Target, a LuxR family transcriptional regulator from Anaerococcus: MKIIILDDHKIFGESLRALLMENAEISQCDFVSAIEEFYKKIETDSYDICLLDINLDKNSGFDVLKNLRAKKFGFKILILSSYTNPIYKKKALDLGAAGYISKSIDSKSLIEKICQINNGFSFTNEKHFENPLTKREEEVLKALITGKTNTQIAKGLYISERTLYHHIENIYNKLKVENKVELYGKALELGYVDRF

Starting minibinder: SGMLPRMARFLMTLLQVALNELRERGGPEEDMRRVRRYKRELERLLREGRYEEFIEVYRKAARILFTPEEYREAERFLEAFRREANQ

Predicted complex (target, then binder):
Amino acid sequence: MKIIILDDHKIFGESLRALLMENAEISQCDFVSAIEEFYKKIETDSYDICLLDINLDKNSGFDVLKNLRAKKFGFKILILSSYTNPIYKKKALDLGAAGYISKSIDSKSLIEKICQINNGFSFTNEKHFENPLTKREEEVLKALITGKTNTQIAKGLYISERTLYHHIENIYNKLKVENKVELYGKALELGYVDRF
Amino acid sequence: SGMLPRMARFLMTLLQVALNELRERGGPEEDMRRVRRYKRELERLLREGRYEEFIEVYRKAARILFTPEEYREAERFLEAFRREANQ
């Protein structure tokens, strides 16, 4: 099979390319670190699988994914991410990605998933939406990260400030955070704050 | 960079939430006045693209608003912002 990697982390991308080329099922593995070079490469060469970094410099990997879907390129797309993010995973799969995998995956498991995708499997039934927060807690978290006061948030959600504090306490416990700065960092990691 | 305005918005929103907390717990009016002044400066520095100065002024506001643990975590976001601004 022929693979192309798009990732702006050059050392990771080159190391991954070298690792994948050790597998006899992989006849070609190319790495590109720039989106413009990627588009030129896929127009001149034929690939079976694209490994796409969701955290690309200057552009979201989601923008690349949307463009590839619109142009109907004939390869399957496996998303690589430094973050385990249920919201980003859902978004990627809704846009037609064949899978969404953490970059922390061990090399054997990555190769197995690449081979499965090349054989026509998809990872759409994984627990990518297992969210520890209730719907109400998500509404509260989204409101907390807007910069509104707790009085404004409680009013906008039609609850008392006391009820709001209980929701906040539950969010802190479920997300294993101890202060507002850690909460914001976790919200960013989980995709409640737009990273692109 | 395409991420820089979003990172700036994240940092400014975090500062506003911390200012709201200081006000709600009845913190010193002088501290709130100083932070509001820093916020206006930060907005100006962003418009002018003066990102190193933005980081230094942000640290001044953060020292008023954050506990030592919160400040250490905020430094991680400021360093990410600096790296993005230098690309």

All structures and effects on binding described here were computed, not measured.

## Trial 1: Positions 10 and 70

Histidine in place of Phe10, with valine in place of Glu70, gave a poorer predicted binder than the starting design, which remained the template (the best design so far). Phe10 had rested against the target's Tyr184 and Val193. Glu70 had contacted the target's Asn179, Lys180 and Val181, forming a salt bridge with the lysine. The variant could not be placed reliably on the target, and either the more polar ring or the lost negative charge may have been responsible.

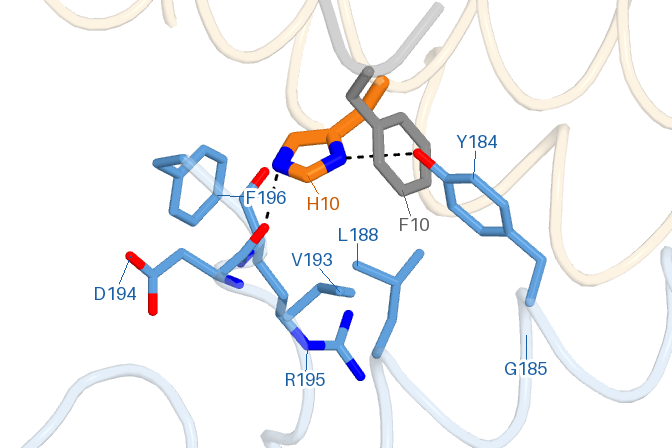
Histidine (orange) in place of binder Phe10 (gray), with target residues in blue, including Tyr184, Leu188 and Val193. Here and below, any dashes link polar atoms that lie close in one sampled model; some don't hold up in repeat predictions, and the text doesn't count them.

## Trial 2: Positions 6 and 21

With leucine in place of Arg6 and arginine in place of Glu21, the design was a poorer predicted binder. In the template's first helix, Arg6 lay against target Asp194 and Glu21 formed a salt bridge with target Lys180. No dependable binding geometry emerged for the variant. Arginine could plausibly repel the lysine, although its effect was not separated from that of the leucine.

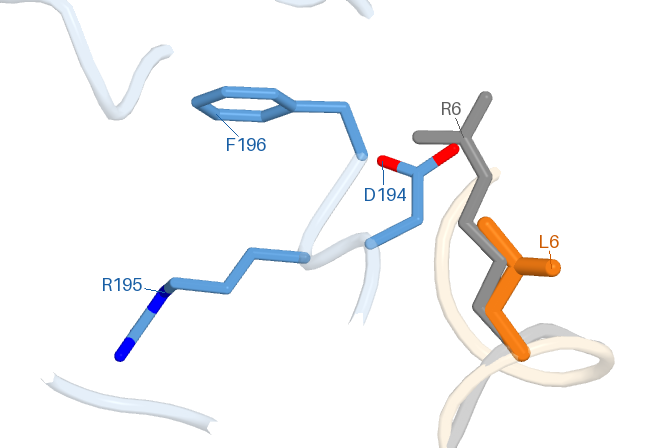
Leucine in place of binder Arg6, overlaid on the template's pose near target Asp194, Arg195 and Phe196.

## Trial 3: Positions 70 and 73

Aspartate in place of Glu70 and tyrosine in place of Glu73 made a poorer predicted binder. Both glutamates, in the fourth helix, had touched target Val181, and the new contacts were uncertain. Aspartate kept the charge but may have been too short to pair well with target Lys180, while the bulky tyrosine may have crowded the valine.

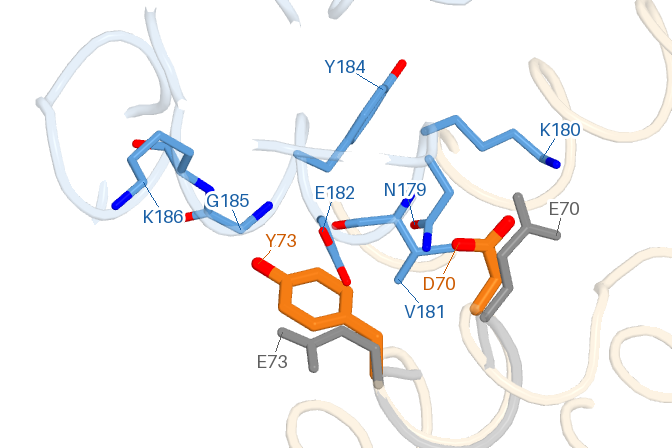
Aspartate and tyrosine in place of binder Glu70 and Glu73, overlaid on the template's pose beside target Lys180 and Val181.

## Trial 4: Positions 65 and 66

The variant with valine in place of Leu65 and alanine in place of Phe66 was a poorer predicted binder. Leu65, in the third helix, had only grazed target Lys180, whereas Phe66, in the following loop, had leaned on both that lysine and target Val181. Loss of the aromatic ring seemed the likelier cause, but the modelled complex was too uncertain to confirm this.

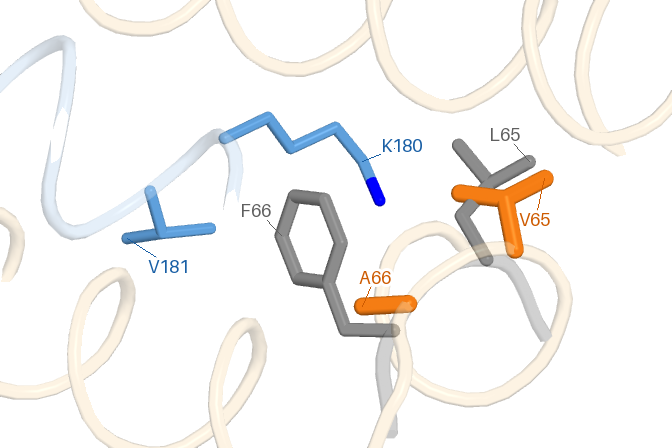
Valine and alanine in place of binder Leu65 and Phe66, overlaid on the template's pose with target Lys180 and Val181.

## Trial 5: Positions 10 and 20

Tyrosine in place of Phe10, combined with serine in place of Asn20, produced a poorer predicted binder with no well-defined pose. Asn20 had hydrogen-bonded to the backbone of target Gly147 and touched target Thr149. The shorter serine may not have reached that backbone, or the tyrosine hydroxyl may have fitted badly beside target Tyr184 and Val193.

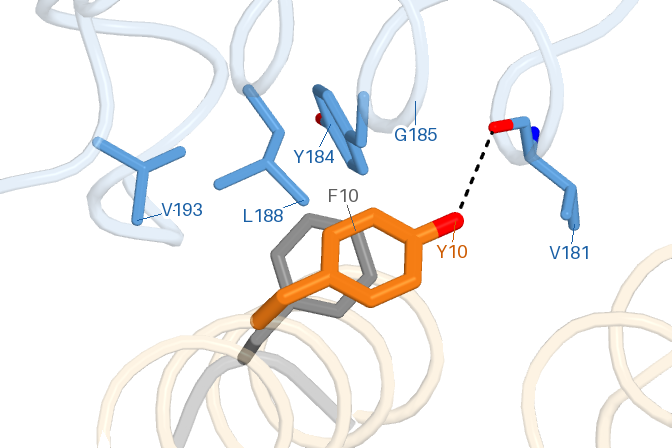
Tyrosine in place of binder Phe10, near target Tyr184, Leu188 and Val193.

## Trial 6: Positions 14 and 21

This trial put isoleucine in place of Leu14 and arginine in place of Glu21, and the result was a poorer predicted binder. Leu14 had sat against target Val181 and Tyr184, and the variant's contacts could not be assigned. Isoleucine branches closer to the backbone and may have fitted less well, but the charge reversal beside target Lys180, shared with trial 2, could have sufficed.

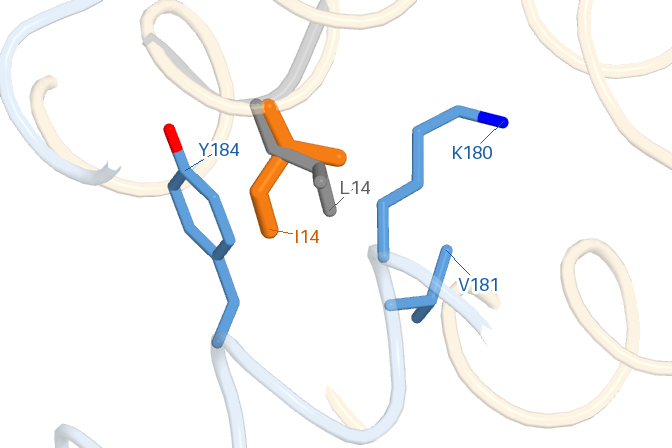
Isoleucine in place of binder Leu14, overlaid on the template's pose by target Lys180, Val181 and Tyr184.

## Trial 7: Position 21

Alanine in place of Glu21 yielded a poorer predicted binder. This lone substitution removed the carboxylate that had paired with target Lys180, and the binder no longer settled into a reliable position. The salt bridge therefore appeared to matter in itself, so trials 2 and 6 could be explained even without repulsion.

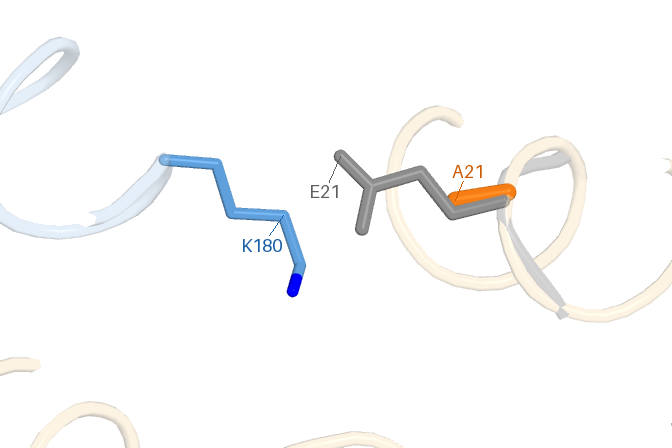
Alanine in place of binder Glu21, overlaid on the template's pose next to target Lys180.

## Trial 8: Positions 10 and 17

With tryptophan in place of Phe10 and leucine in place of Val17, the design was a comparable predicted binder, and the template was kept. The binder shifted on the target. Trp10 still met target Tyr184 but exchanged Val193 for Leu188, while Leu17 added target Ile145 to the valine's contacts with Gly147 and Tyr184. The larger hydrophobic side chains were apparently accommodated without net benefit.

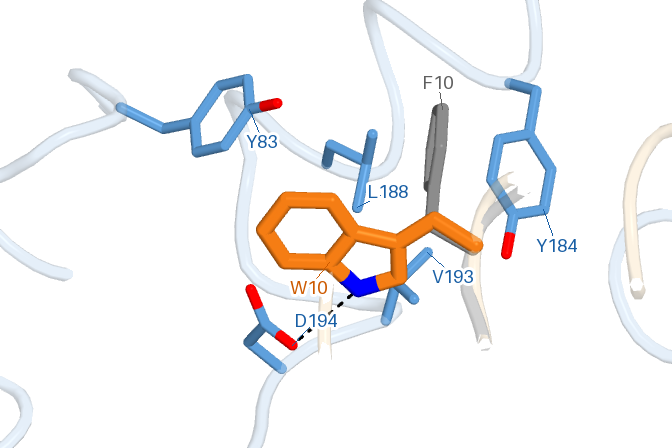
Tryptophan in place of binder Phe10 near target Tyr184, Leu188 and Val193, with the template overlaid on the new pose.

## Trial 9: Position 2

Serine in place of Gly2 left predicted binding essentially unchanged and was not carried forward. Neither residue, at the start of the first helix, made persistent contact with the target, which probably explained the indifference.

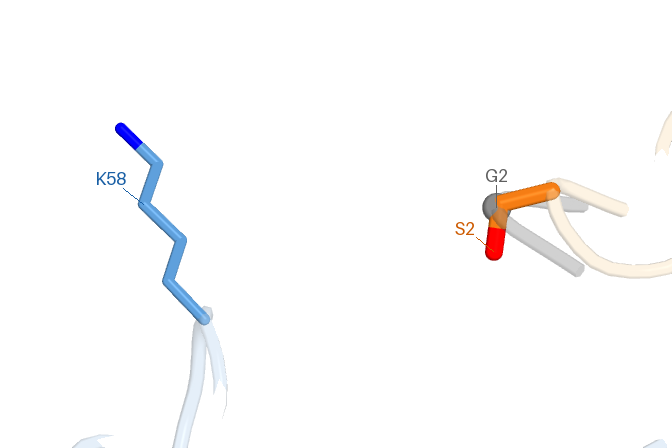
Serine in place of binder Gly2, shown with target Lys58.

## Trial 10: Positions 14 and 77

Methionine in place of Leu14 and glycine in place of Phe77 resulted in a poorer predicted binder whose placement was uncertain. Leu14 had contacted target Val181 and Tyr184, and Phe77 had covered target Val181 and Gly185. Glycine removed that side chain and may have loosened the fourth helix, although the more flexible methionine could also have contributed.

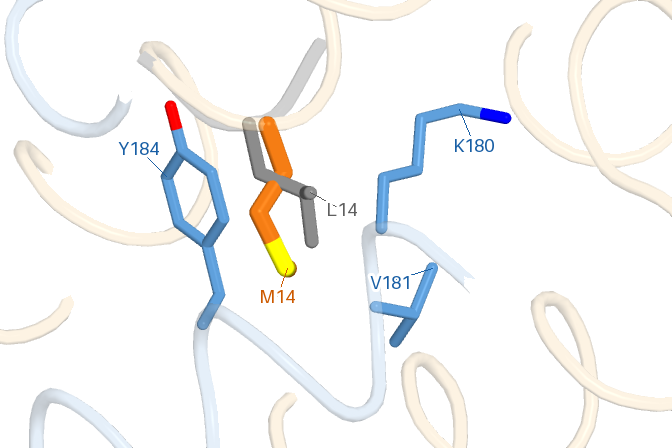
Methionine in place of binder Leu14, overlaid on the template's pose near target Lys180, Val181 and Tyr184.

## Trial 11: Positions 73 and 77

Aspartate in place of both Glu73 and Phe77 led to a poorer predicted binder. The original residues had each touched target Val181, and the variant had no trustworthy pose. Short, charged side chains were probably ill suited to this nonpolar surface, and aspartate also tends to destabilize helices.

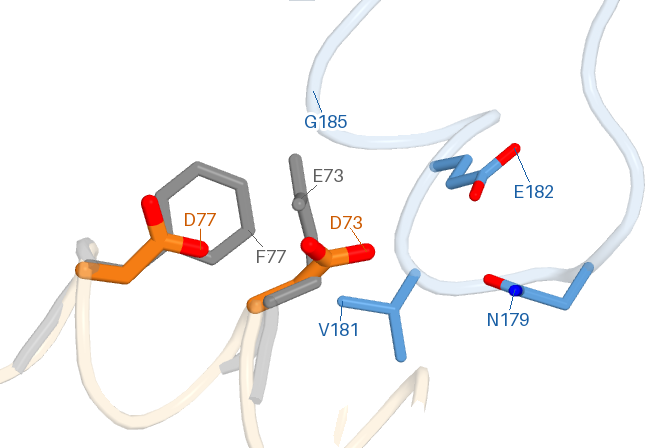
Aspartates in place of binder Glu73 and Phe77, overlaid on the template's pose beside target Val181, Glu182 and Gly185.

## Trial 12: Positions 73 and 77

Alanine in place of Glu73 and leucine in place of Phe77 gave a better predicted binder, which became the template. Ala73 still touched target Val181, while Leu77 retained only the contact with target Gly185. Elsewhere, binder Met7 and Phe10 reached target Leu188, and Phe10 also met target Ile145. Binder Val17 and Ala18 parted from target Tyr184 and Lys180, respectively. Nonpolar, helix-favoring residues seemed to suit this patch, though neither substitution could be credited alone.

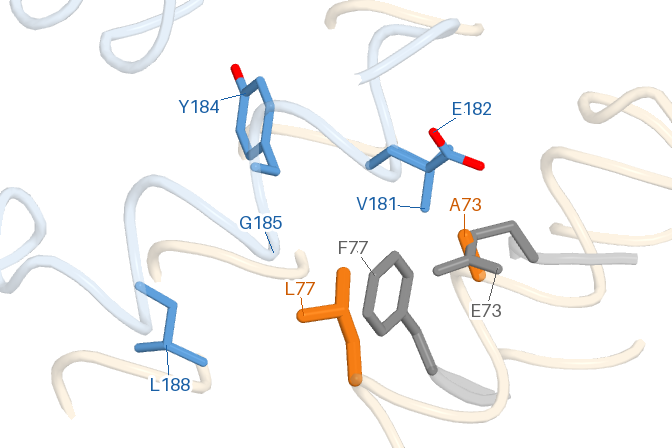
Alanine and leucine in place of binder Glu73 and Phe77, with target Val181, Gly185 and Leu188.

## Trial 13: Positions 70 and 73

Asparagine in place of Glu70, with serine in place of Ala73, made a far poorer predicted binder than the new template. Glu70 had contacted target Asn179 and Val181 and paired with Lys180, while Ala73 had adjoined the same valine. The variant could not be positioned with confidence. Losing the salt bridge was a likely cause, perhaps compounded by the polar serine.

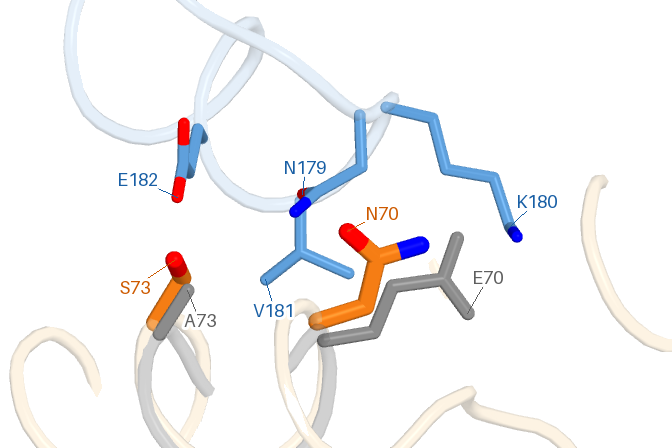
Asparagine and serine in place of binder Glu70 and Ala73, overlaid on the template's pose by target Asn179, Lys180 and Val181.

## Trial 14: Positions 1 and 70

The design carrying glutamate in place of Ser1 and arginine in place of Glu70 was a much poorer predicted binder, with no convincing bound arrangement. Ser1 had made no lasting contact with the target. Suspicion therefore fell on Arg70, which replaced an acidic partner of target Lys180 with a positive charge.

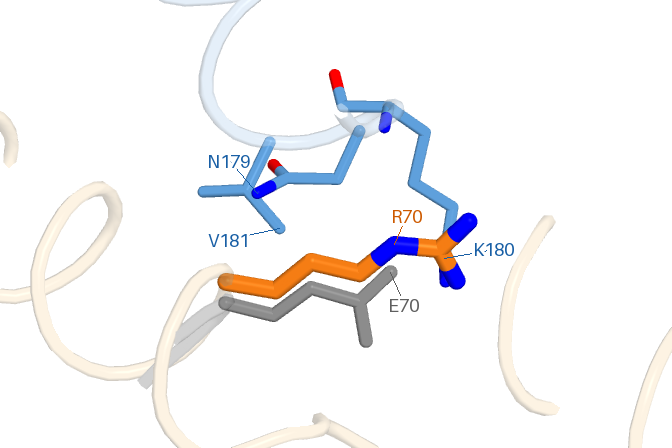
Arginine in place of binder Glu70, overlaid on the template's pose near target Asn179, Lys180 and Val181.

## Trial 15: Positions 70 and 74

Valine in place of Glu70 and phenylalanine in place of Ala74 produced a far poorer predicted binder, and its contacts were unresolved. Valine could not replace the salt bridge to target Lys180. Ala74 had only brushed target Val181, but there may still have been too little room there for an aromatic ring.

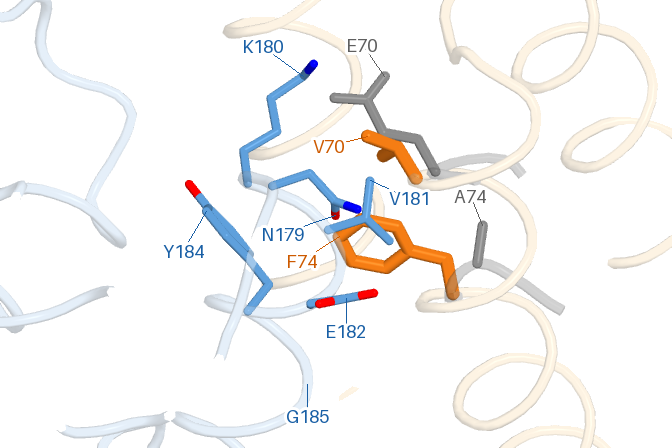
Valine and phenylalanine in place of binder Glu70 and Ala74, overlaid on the template's pose with target Lys180, Val181 and Tyr184.

## Trial 16: Position 10

With valine in place of Phe10, the design was a better predicted binder and was adopted as the template. Val10 kept the ring's contacts with target Tyr184, Leu188 and Val193 but gave up Ile145. Binder Arg6 now touched target Val193, and binder Arg76 formed a salt bridge with target Glu182, while binder Leu77 left target Gly185. The compact hydrophobic side chain may have let the helices seat more favorably.

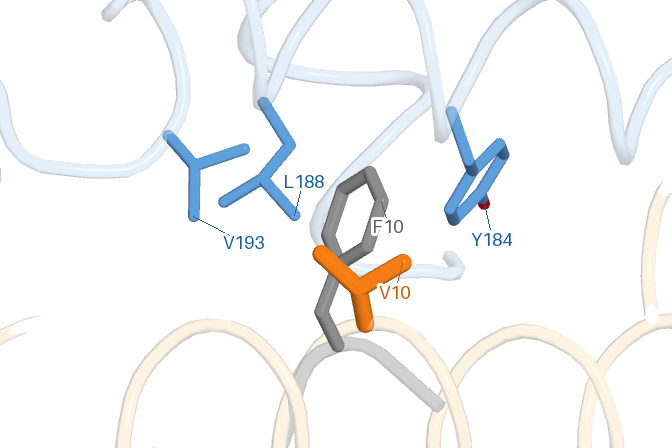
Valine in place of binder Phe10 among target Tyr184, Leu188 and Val193, with the previous template overlaid on the new pose.

## Trial 17: Positions 18 and 46

Serine in place of Ala18 and phenylalanine in place of Leu46 yielded a better predicted binder, and both were carried forward. Ala18 had scarcely reached target Lys180, whereas Ser18 hydrogen-bonded to it. In the second helix, Leu46 had lacked a consistent target partner, but Phe46 lay against target Phe196. Either the hydrogen bond or the aromatic contact could have explained the gain.

Elsewhere, binder Met3 met target Phe121, and binder Arg6 hydrogen-bonded to target Asn119. Binder Thr13 lost target Thr146, and binder Glu21 packed less closely against target Lys180 while keeping its salt bridge.

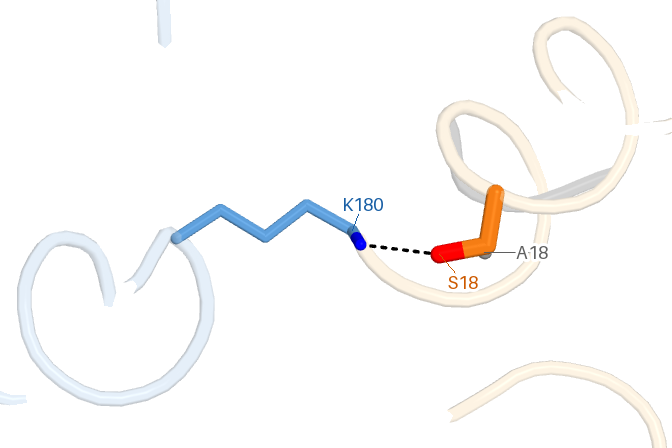
Serine in place of binder Ala18 beside target Lys180, with the previous template overlaid on the new pose.

## Trial 18: Position 70

Asparagine in place of Glu70 gave a far poorer predicted binder, so the template stood. Asn70 still touched target Val181 but lost Asn179 and Lys180, including the salt bridge. Binder Met3 and Arg6 also separated from target Phe121 and Asn119. This single substitution suggested that glutamate's charge, reach or both helped hold the wider interface, consistent with every earlier variant at this position.

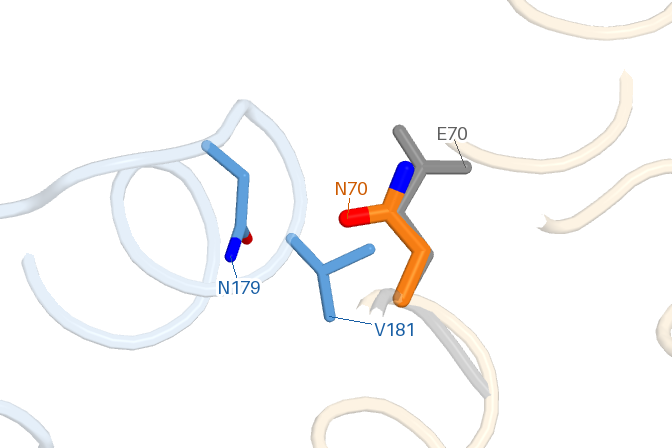
Asparagine in place of binder Glu70 near target Asn179 and Val181, with the template overlaid on the new pose.

## The best design and what the predictions favored

The best design overall came from trial 17: SGMLPRMARVLMTLLQVSLNELRERGGPEEDMRRVRRYKRELERLFREGRYEEFIEVYRKAARILFTPEEYRAAERLLEAFRREANQ

It was a far better predicted binder than the starting design, from which it differed by Val10, Ser18, Phe46, Ala73 and Leu77, and its interface was modelled with confidence.

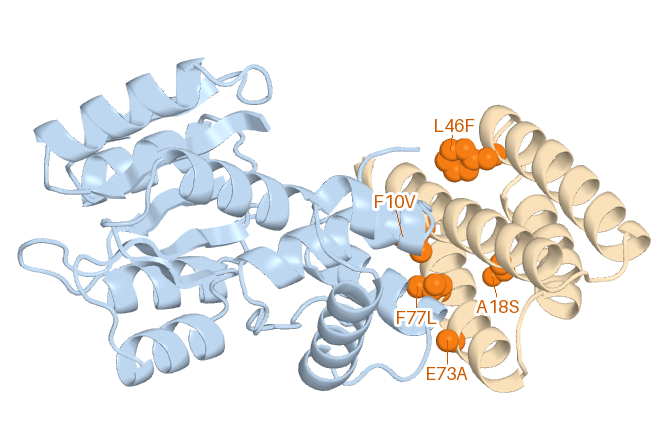
The final complex, with the target pale blue, the binder pale orange and the side chains that differ from the start as orange spheres.

Above all, the predictions favored glutamates at binder positions 21 and 70, both paired with target Lys180. Around the target's Val181, Tyr184, Leu188 and Val193, they favored modestly sized nonpolar side chains: valine at binder position 10 helped on its own, while Leu14 and Phe66 were retained but never tested singly. Binder Ala73 and Leu77, which finally contacted target Val181 and Phe123, helped as a pair. So did binder Ser18, with its hydroxyl at the lysine, and Phe46, with its ring at target Phe196.

The predictions most clearly disfavored neutralizing or reversing the charge of either glutamate. On the weaker evidence of paired substitutions, they also argued against shortening Glu70 to aspartate, removing the Phe66 ring, or placing histidine or tyrosine at binder position 10, aspartate at 73, or glycine or aspartate at 77.